# Changing a three-helix minibinder against a DUF5685 family protein

A tryptophan juts from the start of one helix in the target, a DUF5685 family protein from Oscillibacter. Beside its broad ring runs a strip of leucines and other nonpolar side chains, bordered by charged residues. A 63-residue minibinder lies across this surface. Every structure and binding effect described here is a computed prediction, with no measurement behind it.

Target sequence: RAVDEPVRRRVLEQLLYHLGRWIYLVDAADDLVKDFRSGCYNPVALRYGLEQGLWTEESRRSFAATLDHSIHMMVTAYELWDFGVWTPVLEKTLYTGLFHVGKAVLDGTFRRGGNQRETQERST

Starting binder: MSKELFEEIIALAYSIGDEDDALEALKKMYEVLVEFYKKKGENSEDFKEIEKLGKKIIKKKKQ

Backbone model:
């Protein structure tokens, strides 16, 4: 009741904040090459000192750790509250979906041509 | 557009007051996630399952 409401607010604030942060970072990372070619500002390129919008091994690993930290903060919040009917959506998102998207963005597999293009074209 | 989505999510996180607001926030979170996955061209089994589960929840509330 009163105890549940303060916990609910803090849990949702942490969950949503880190989801927004994760989306922001992944979206910026996905645009690295495009933003470089267009001469546009990219916050990830600036933060990690990336040349030509391309990862080094070290910067890629550091960025992956940053993404994973936000997901773990979301999981921590998720485990503190019962989200009712939304639980299956959150569980699949937090334990699987976000990790797969982050990896795909860092690997560049969705934006590469050739054999990787086949998977993208099938998805439309 | 991603900056706008991030700011929208953050504003929603700080406006949550009661359980009805919390449930609406979760629905909006789902809608943002689906839009994000579609924008990135994601068609993994994970995304398909997430979308299916969320549609089922929304459909039950509309009945």
């Amino acid at each position: 009741r009163a105890v549940d409401e303060p916990v609910r607010r803090r849990v949702l604030e942490q969950l949503l904040y880190h989801l927004g942060r994760w989306i922001y970072l992944v979206d910026a990372a996905d645009d690295l090459v495009k933003d470089f070619r267009s001469g546009c500002y990219n916050p990830v390129a600036l933060r990690y000192g990336l040349e030509q919008g391309l990862w080094t091994e070290e910067s890629r690993r550091s960025f992956a750790a940053t993404l994973d930290h936000s997901i773990h903060m979301m999981v921590t919040a998720y485990e503190l509250w019962d989200f009712g009917v939304w639980t299956p959506v959150l569980e699949k998102t937090l334990y699987t979906g976000l990790f797969h998207v982050g990896k795909a963005v860092l690997d560049g597999t969705f934006r590469r041509g050739g054999n990787q293009r086949e998977t993208q074209e099938r998805s439309t | 557009m991603s900056k706008e989505l991030f700011e929208e999510i953050i504003a929603l996180a700080y406006s949550i007051g009661d359980e009805d607001d919390a449930l609406e926030a979760l629905k909006k979170m789902y809608e943002v996630l689906v839009e994000f996955y579609k924008k990135k061209g994601e068609n993994s089994e994970d995304f398909k399952e997430i979308e299916k589960l969320g549609k089922k929840i929304i459909k039950k509330k509309k009945q």

At the start, binder helix 1 lies against target Leu16 and its neighbours, while helices 2 and 3 flank that tryptophan, target Trp86. Each mutant is made from, and compared with, the best design so far, called the reference.

## A13N, E42L, D46Y and I50S

Together, A13N, E42L, D46Y and I50S are expected to reduce affinity sharply. In the reference, binder Ala13 touches target Leu16, and Glu42 meets target Phe110. On helix 3, Asp46 forms a salt bridge with target Lys92 and a hydrogen bond to target His100, while Ile50 rests against target Lys92 and Thr93.

The mutant cannot be placed reliably on the target. Losing both a charge and nonpolar bulk from helix 3 is a plausible cause, but no change is isolated. The starting design remains the reference.

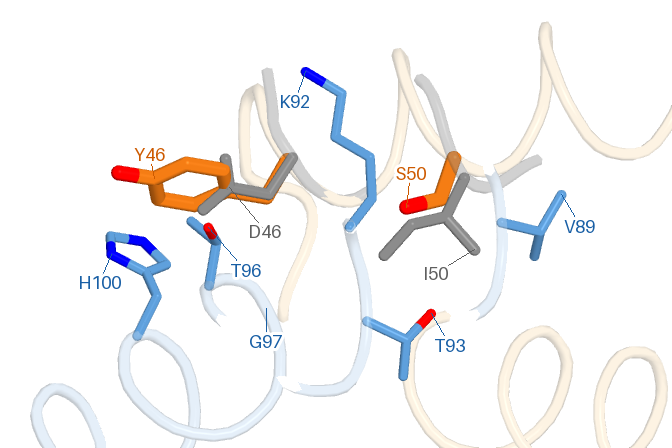
D46Y and I50S near target Lys92, Thr93 and His100, with old side chains gray, new ones orange and target residues blue. Throughout, dashed lines are the polar contacts of just the one model drawn; the text counts only contacts that most of the models share.

## E42Q and K56E

The pair E42Q and K56E is expected to help, and both changes are carried forward. In a binder loop, Gln42 keeps glutamate's contact with target Phe110 without the charge. Position 56, on helix 3, has no lasting target contact before or after. Elsewhere, binder Ala13 gains target Glu13 and binder Leu53 loses target Val89. These small shifts do not clearly explain the gain.

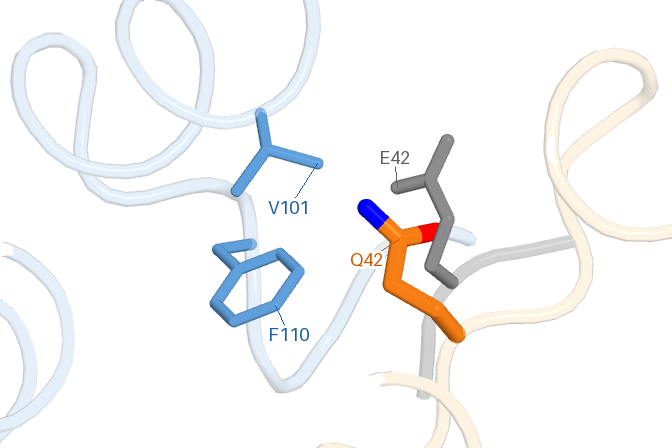
E42Q beside target Val101 and Phe110.

## K39R and I57A

With K39R and I57A, predicted affinity is about unchanged, so the reference stays. On helix 2, Arg39 loses the salt bridge that lysine makes with target Asp27. On helix 3, Ala57 still reaches target Val85 and Trp86 despite its smaller size. New contacts from binder Leu53 to target Val89 and binder Lys60 to target Val85 may offset what is lost.

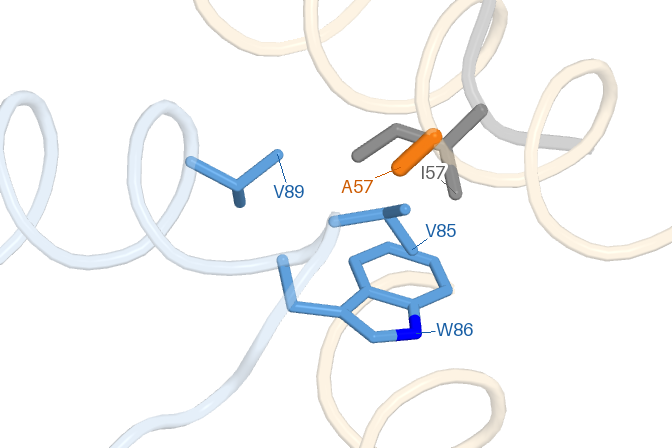
I57A near target Val85, Trp86 and Val89.

## F6Y, A13L, K27E and K61L

Combining F6Y, A13L, K27E and K61L is predicted to stabilize the complex, giving a new reference. On helix 1, Tyr6 keeps target Gly20 and trades target Arg21 for Tyr24. Leu13 reaches further than alanine, adding target Tyr17 to Glu13 and Leu16. On helix 2, Glu27 lies against target Trp86, as lysine does. On helix 3, Leu61 finds target Val85, where lysine has no lasting partner.

Added nonpolar packing by the two leucines is a reasonable explanation, although the credit cannot be divided among the four changes.

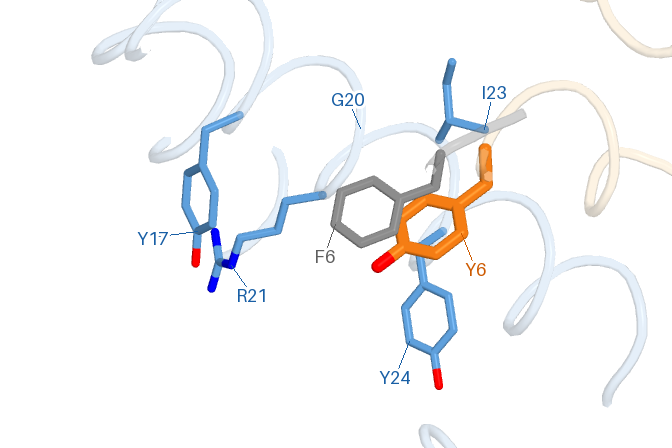
F6Y near target Gly20, Arg21 and Tyr24.

## L13F and L26K

L13F with L26K is expected to hurt badly, and neither is kept. Reference Leu26, on helix 2, sits against target Phe83 and Trp86. Lysine would bring a charge into this oily patch, and burying a charge means stripping away its water. Phe13 might also crowd the space beside target Leu16 and Tyr17. Without a dependable model of the bound mutant, both ideas remain inferences.

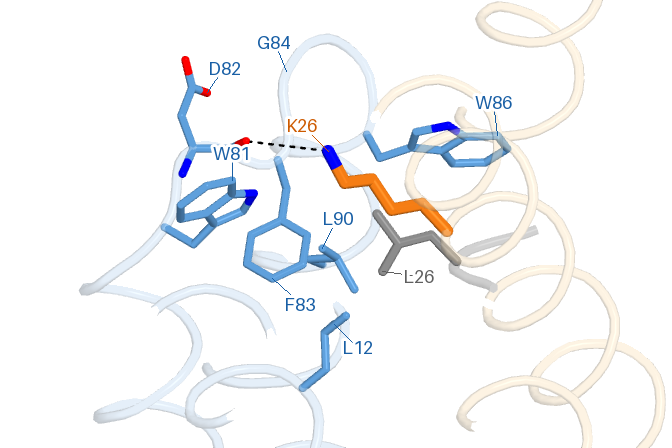
L26K among target Leu12, Phe83, Trp86 and Leu90.

## S2R, D20R, L26R and I50M

The mutant carrying S2R, D20R, L26R and I50M is predicted to destabilize the complex greatly and is set aside. No reliable bound arrangement emerges. In the reference, binder Ser2 touches target Asp27, and Asp20 grazes target Arg8, which a new arginine could repel. Position 26 again receives a charge beside the target's aromatic rings, while flexible methionine replaces branched Ile50. A second setback involving Leu26 suggests that it should stay nonpolar, though neither mutant isolates it.

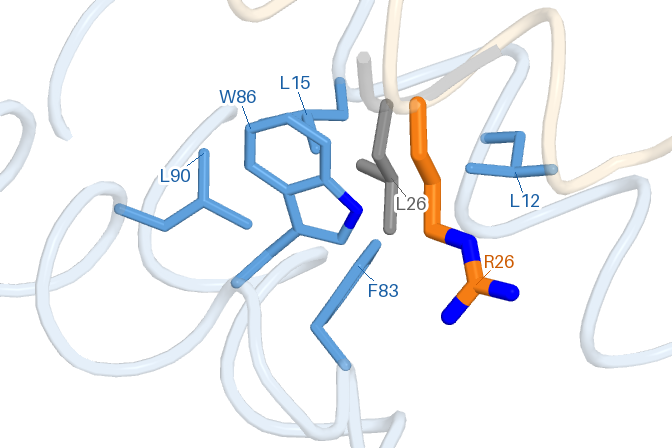
L26R near target Phe83, Trp86 and Leu90.

## V32P

On its own, V32P is expected to reduce affinity severely, so valine stays. Binder Val32 only brushes target Ile23, and proline makes no lasting contact. The likelier problem is the backbone: proline lacks the amide hydrogen needed for hydrogen bonding in the middle of helix 2. Consistent with a disturbed helix, nearby binder Met29 loses target Leu15 and Leu90, although some contacts appear elsewhere.

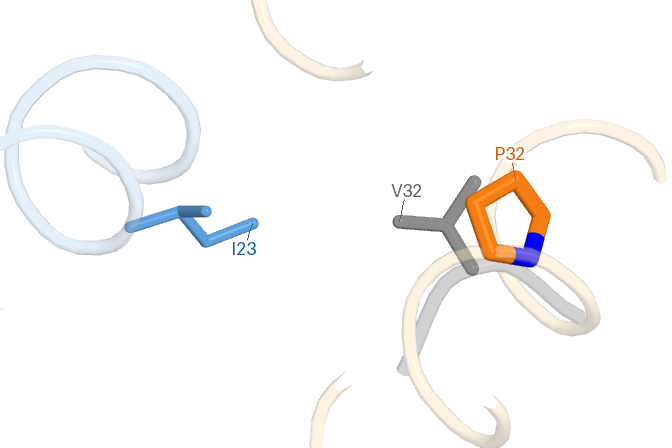
V32P beside target Ile23.

## I50L

I50L is expected to hurt and is not kept. Binder Ile50 fits against target Lys92 and Thr93, whereas leucine meets target Val89 instead. Binder Asp46 also loses target Gly97. Isoleucine and leucine have the same atoms but branch at different carbons, so shape appears to matter here as well as hydrophobicity.

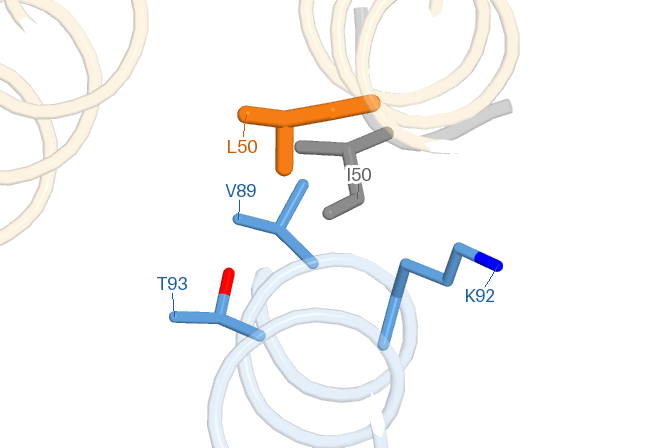
I50L near target Val89, Lys92 and Thr93.

## L13I, V32Y, Y37W and K40M

Taken together, L13I, V32Y, Y37W and K40M are expected to make little difference, leaving the reference in place. Binder Ile13 gains target Arg9 and Leu12 but leaves Tyr17. On helix 2, the larger Tyr32 covers target Leu19 and Ile23. Trp37 keeps target Val101 but loses tyrosine's hydrogen bond to the backbone of target Gly97. Met40 still touches target Asp30, without lysine's salt bridges to it and to Asp27. Extra packing may roughly balance the lost polar interactions.

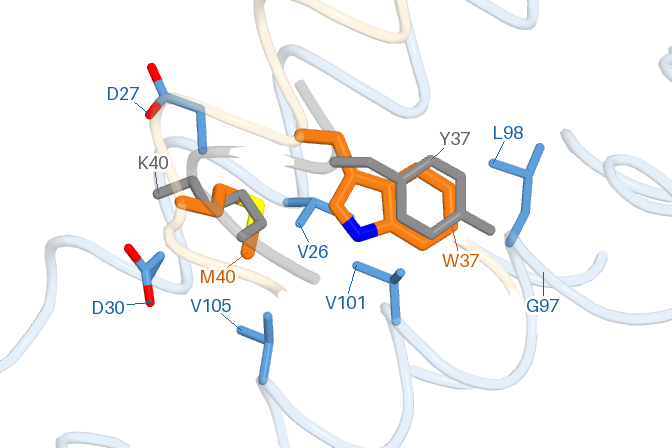
K40M and Y37W near target Asp27, Asp30, Gly97 and Val101.

## Y6I, G17E, D46Q and L61W

Y6I, G17E, D46Q and L61W are jointly predicted to destabilize the complex strongly, and none is retained. The mutant's placement is too uncertain to read contacts from. Isoleucine removes the ring lying on target Gly20 and Tyr24, and glutamate replaces a flexible loop glycine near target Arg9. Gln46 drops the charge beside target His100, while Trp61 adds bulk by target Val85. Any of these could contribute.

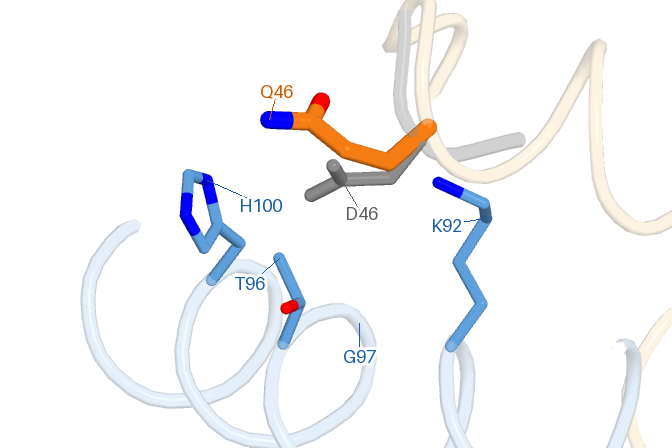
D46Q near target Lys92, Gly97 and His100.

## I50H

The single change I50H is expected to reduce affinity drastically, so Ile50 remains. There is no trustworthy bound model, but histidine's flat, polar ring probably suits the space against target Lys92 and Thr93 poorly. Leucine, which alters shape while staying nonpolar, costs less.

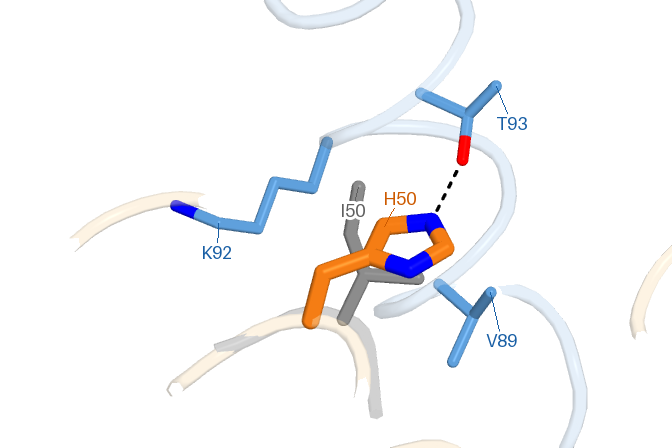
I50H beside target Val89, Lys92 and Thr93.

## G17P, L23S, E27Q and I58F

As a set, G17P, L23S, E27Q and I58F are expected to hurt, and the reference stands. Like the residues they replace, binder Pro17 skims target Arg9, Ser23 skims target Trp86, and Gln27 and Phe58 lie against that same ring. Binder Tyr30 and Leu53 even gain target Val89. The contacts do not account for the loss.

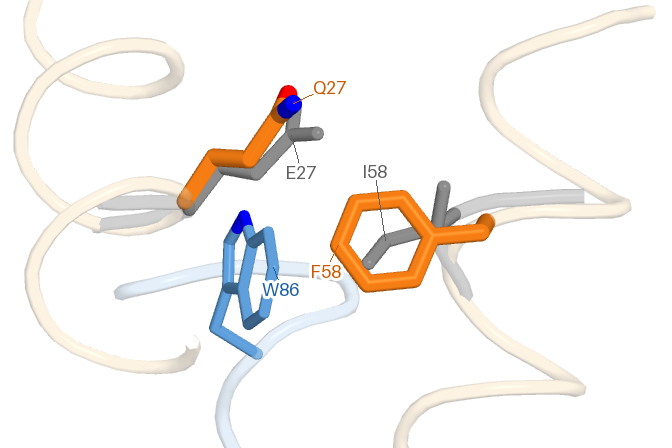
E27Q and I58F around target Trp86.

## A25V

A25V is expected to enhance affinity and joins the reference. On helix 2, alanine makes no lasting target contact, while valine just reaches target Leu12 and Leu16. Its added methyl groups may fill a small gap beside these nonpolar side chains, helping to exclude water.

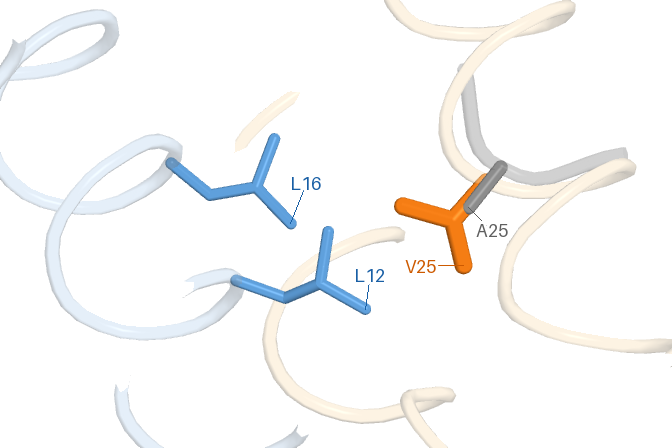
A25V facing target Leu12 and Leu16.

## I16Y and G17Q

The loop changes I16Y and G17Q are predicted to stabilize the complex, and both are adopted. Binder Ile16 contacts target Arg9, Leu12, Glu13 and Leu16. Tyrosine keeps the first two and adds packing and a hydrogen bond with target Glu5. A ring tipped with a hydroxyl seems well suited to this boundary between oily and charged surface.

Gln17 lightly touches target Glu5, whereas glycine grazes target Arg8. Binder Val25 also settles against target Leu12, and binder Tyr6 moves from target Gly20 and Tyr24 to Leu16, so the hydrogen bond cannot take sole credit.

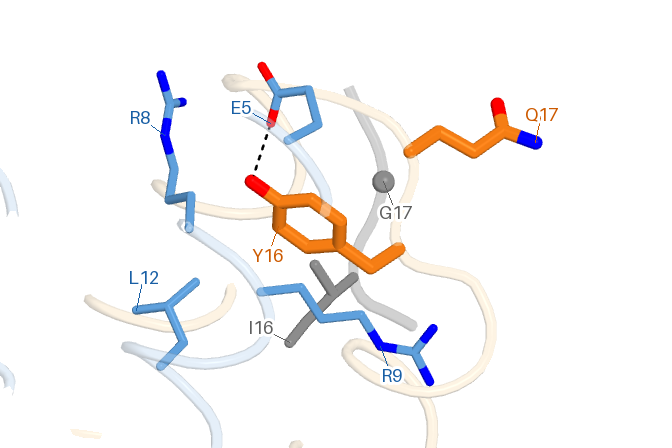
I16Y and G17Q near target Glu5, Arg8, Arg9 and Leu12, with the old binder laid onto the new pose.

## I9V

Trimming a side chain on helix 1 with I9V is expected to reduce affinity, so isoleucine stays. Both residues contact target Leu16, and binder Tyr6 and Leu13 actually gain contacts. The shorter side chain may pack less snugly, but the contacts alone leave the result unexplained.

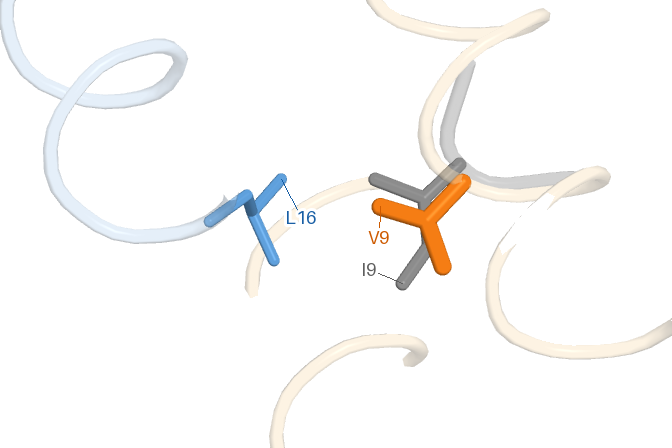
I9V beside target Leu16.

## Y6R, A22L, E27P and L53A

Making Y6R, A22L, E27P and L53A together is expected to hurt greatly, and none is kept. Binder position 6 moves from target Leu16 to Tyr24, and position 22 from target Arg8 to Arg9 and Leu12. Ala53 retains only a trace of leucine's contact with target Pro88, and binder Tyr16 loses its hydrogen bond to target Glu5. Pro27 still touches target Trp86 but may distort helix 2. These effects cannot be separated.

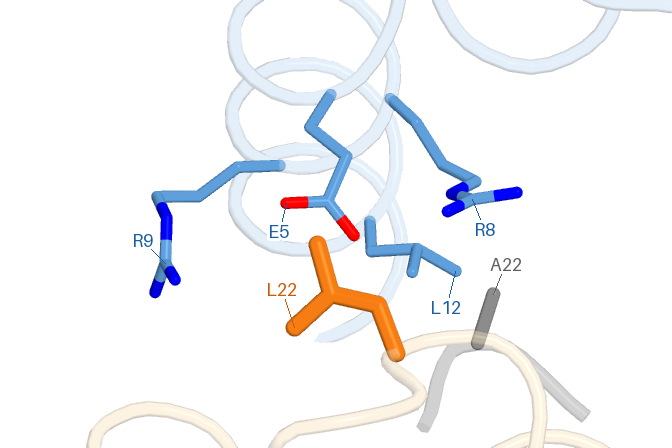
A22L near target Arg8, Arg9 and Leu12.

## The resulting design

The best design overall is the reference reached with I16Y and G17Q. It also carries F6Y, A13L, A25V, K27E, E42Q, K56E and K61L, and together these changes are expected to enhance affinity greatly over the start.

Final binder: MSKELYEEIIALLYSYQDEDDALEVLEKMYEVLVEFYKKKGQNSEDFKEIEKLGKEIIKKLKQ

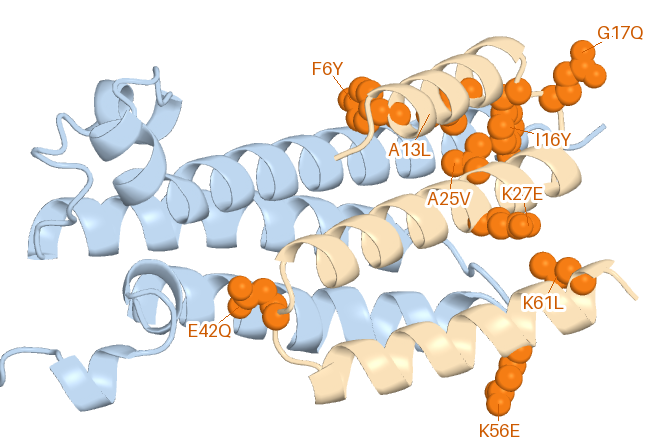
The final complex, with the target pale blue, the binder pale orange and side chains that differ from the start as orange spheres.

## What this target wants from a binder

The predictions favor a closely fitted nonpolar centre. Binder Leu26 sits among target Leu12, Phe83, Trp86 and Leu90, while binder Ile9, Leu13, Val25 and Met29 cover the patch around target Leu12 and Leu16. Binder Tyr30 meets target Trp86, Phe36 lies on target Trp22 and Ile23, and Leu61 reaches target Val85. Single changes give the clearest preferences: isoleucine at binder positions 9 and 50, and valine at 25.

At the rim, the favored design matches polar partners: binder Tyr16 with target Glu5, Lys40 with target Asp27 and Asp30, Asp46 with target Lys92 and His100, and Glu49 with target Lys92. Lys40 appears replaceable when accompanied by other changes.

The predictions argue against proline within helix 2, reshaping Ile50 and shortening Ile9. Less directly, they also argue against a positive charge at binder position 26, beside the target's Trp86.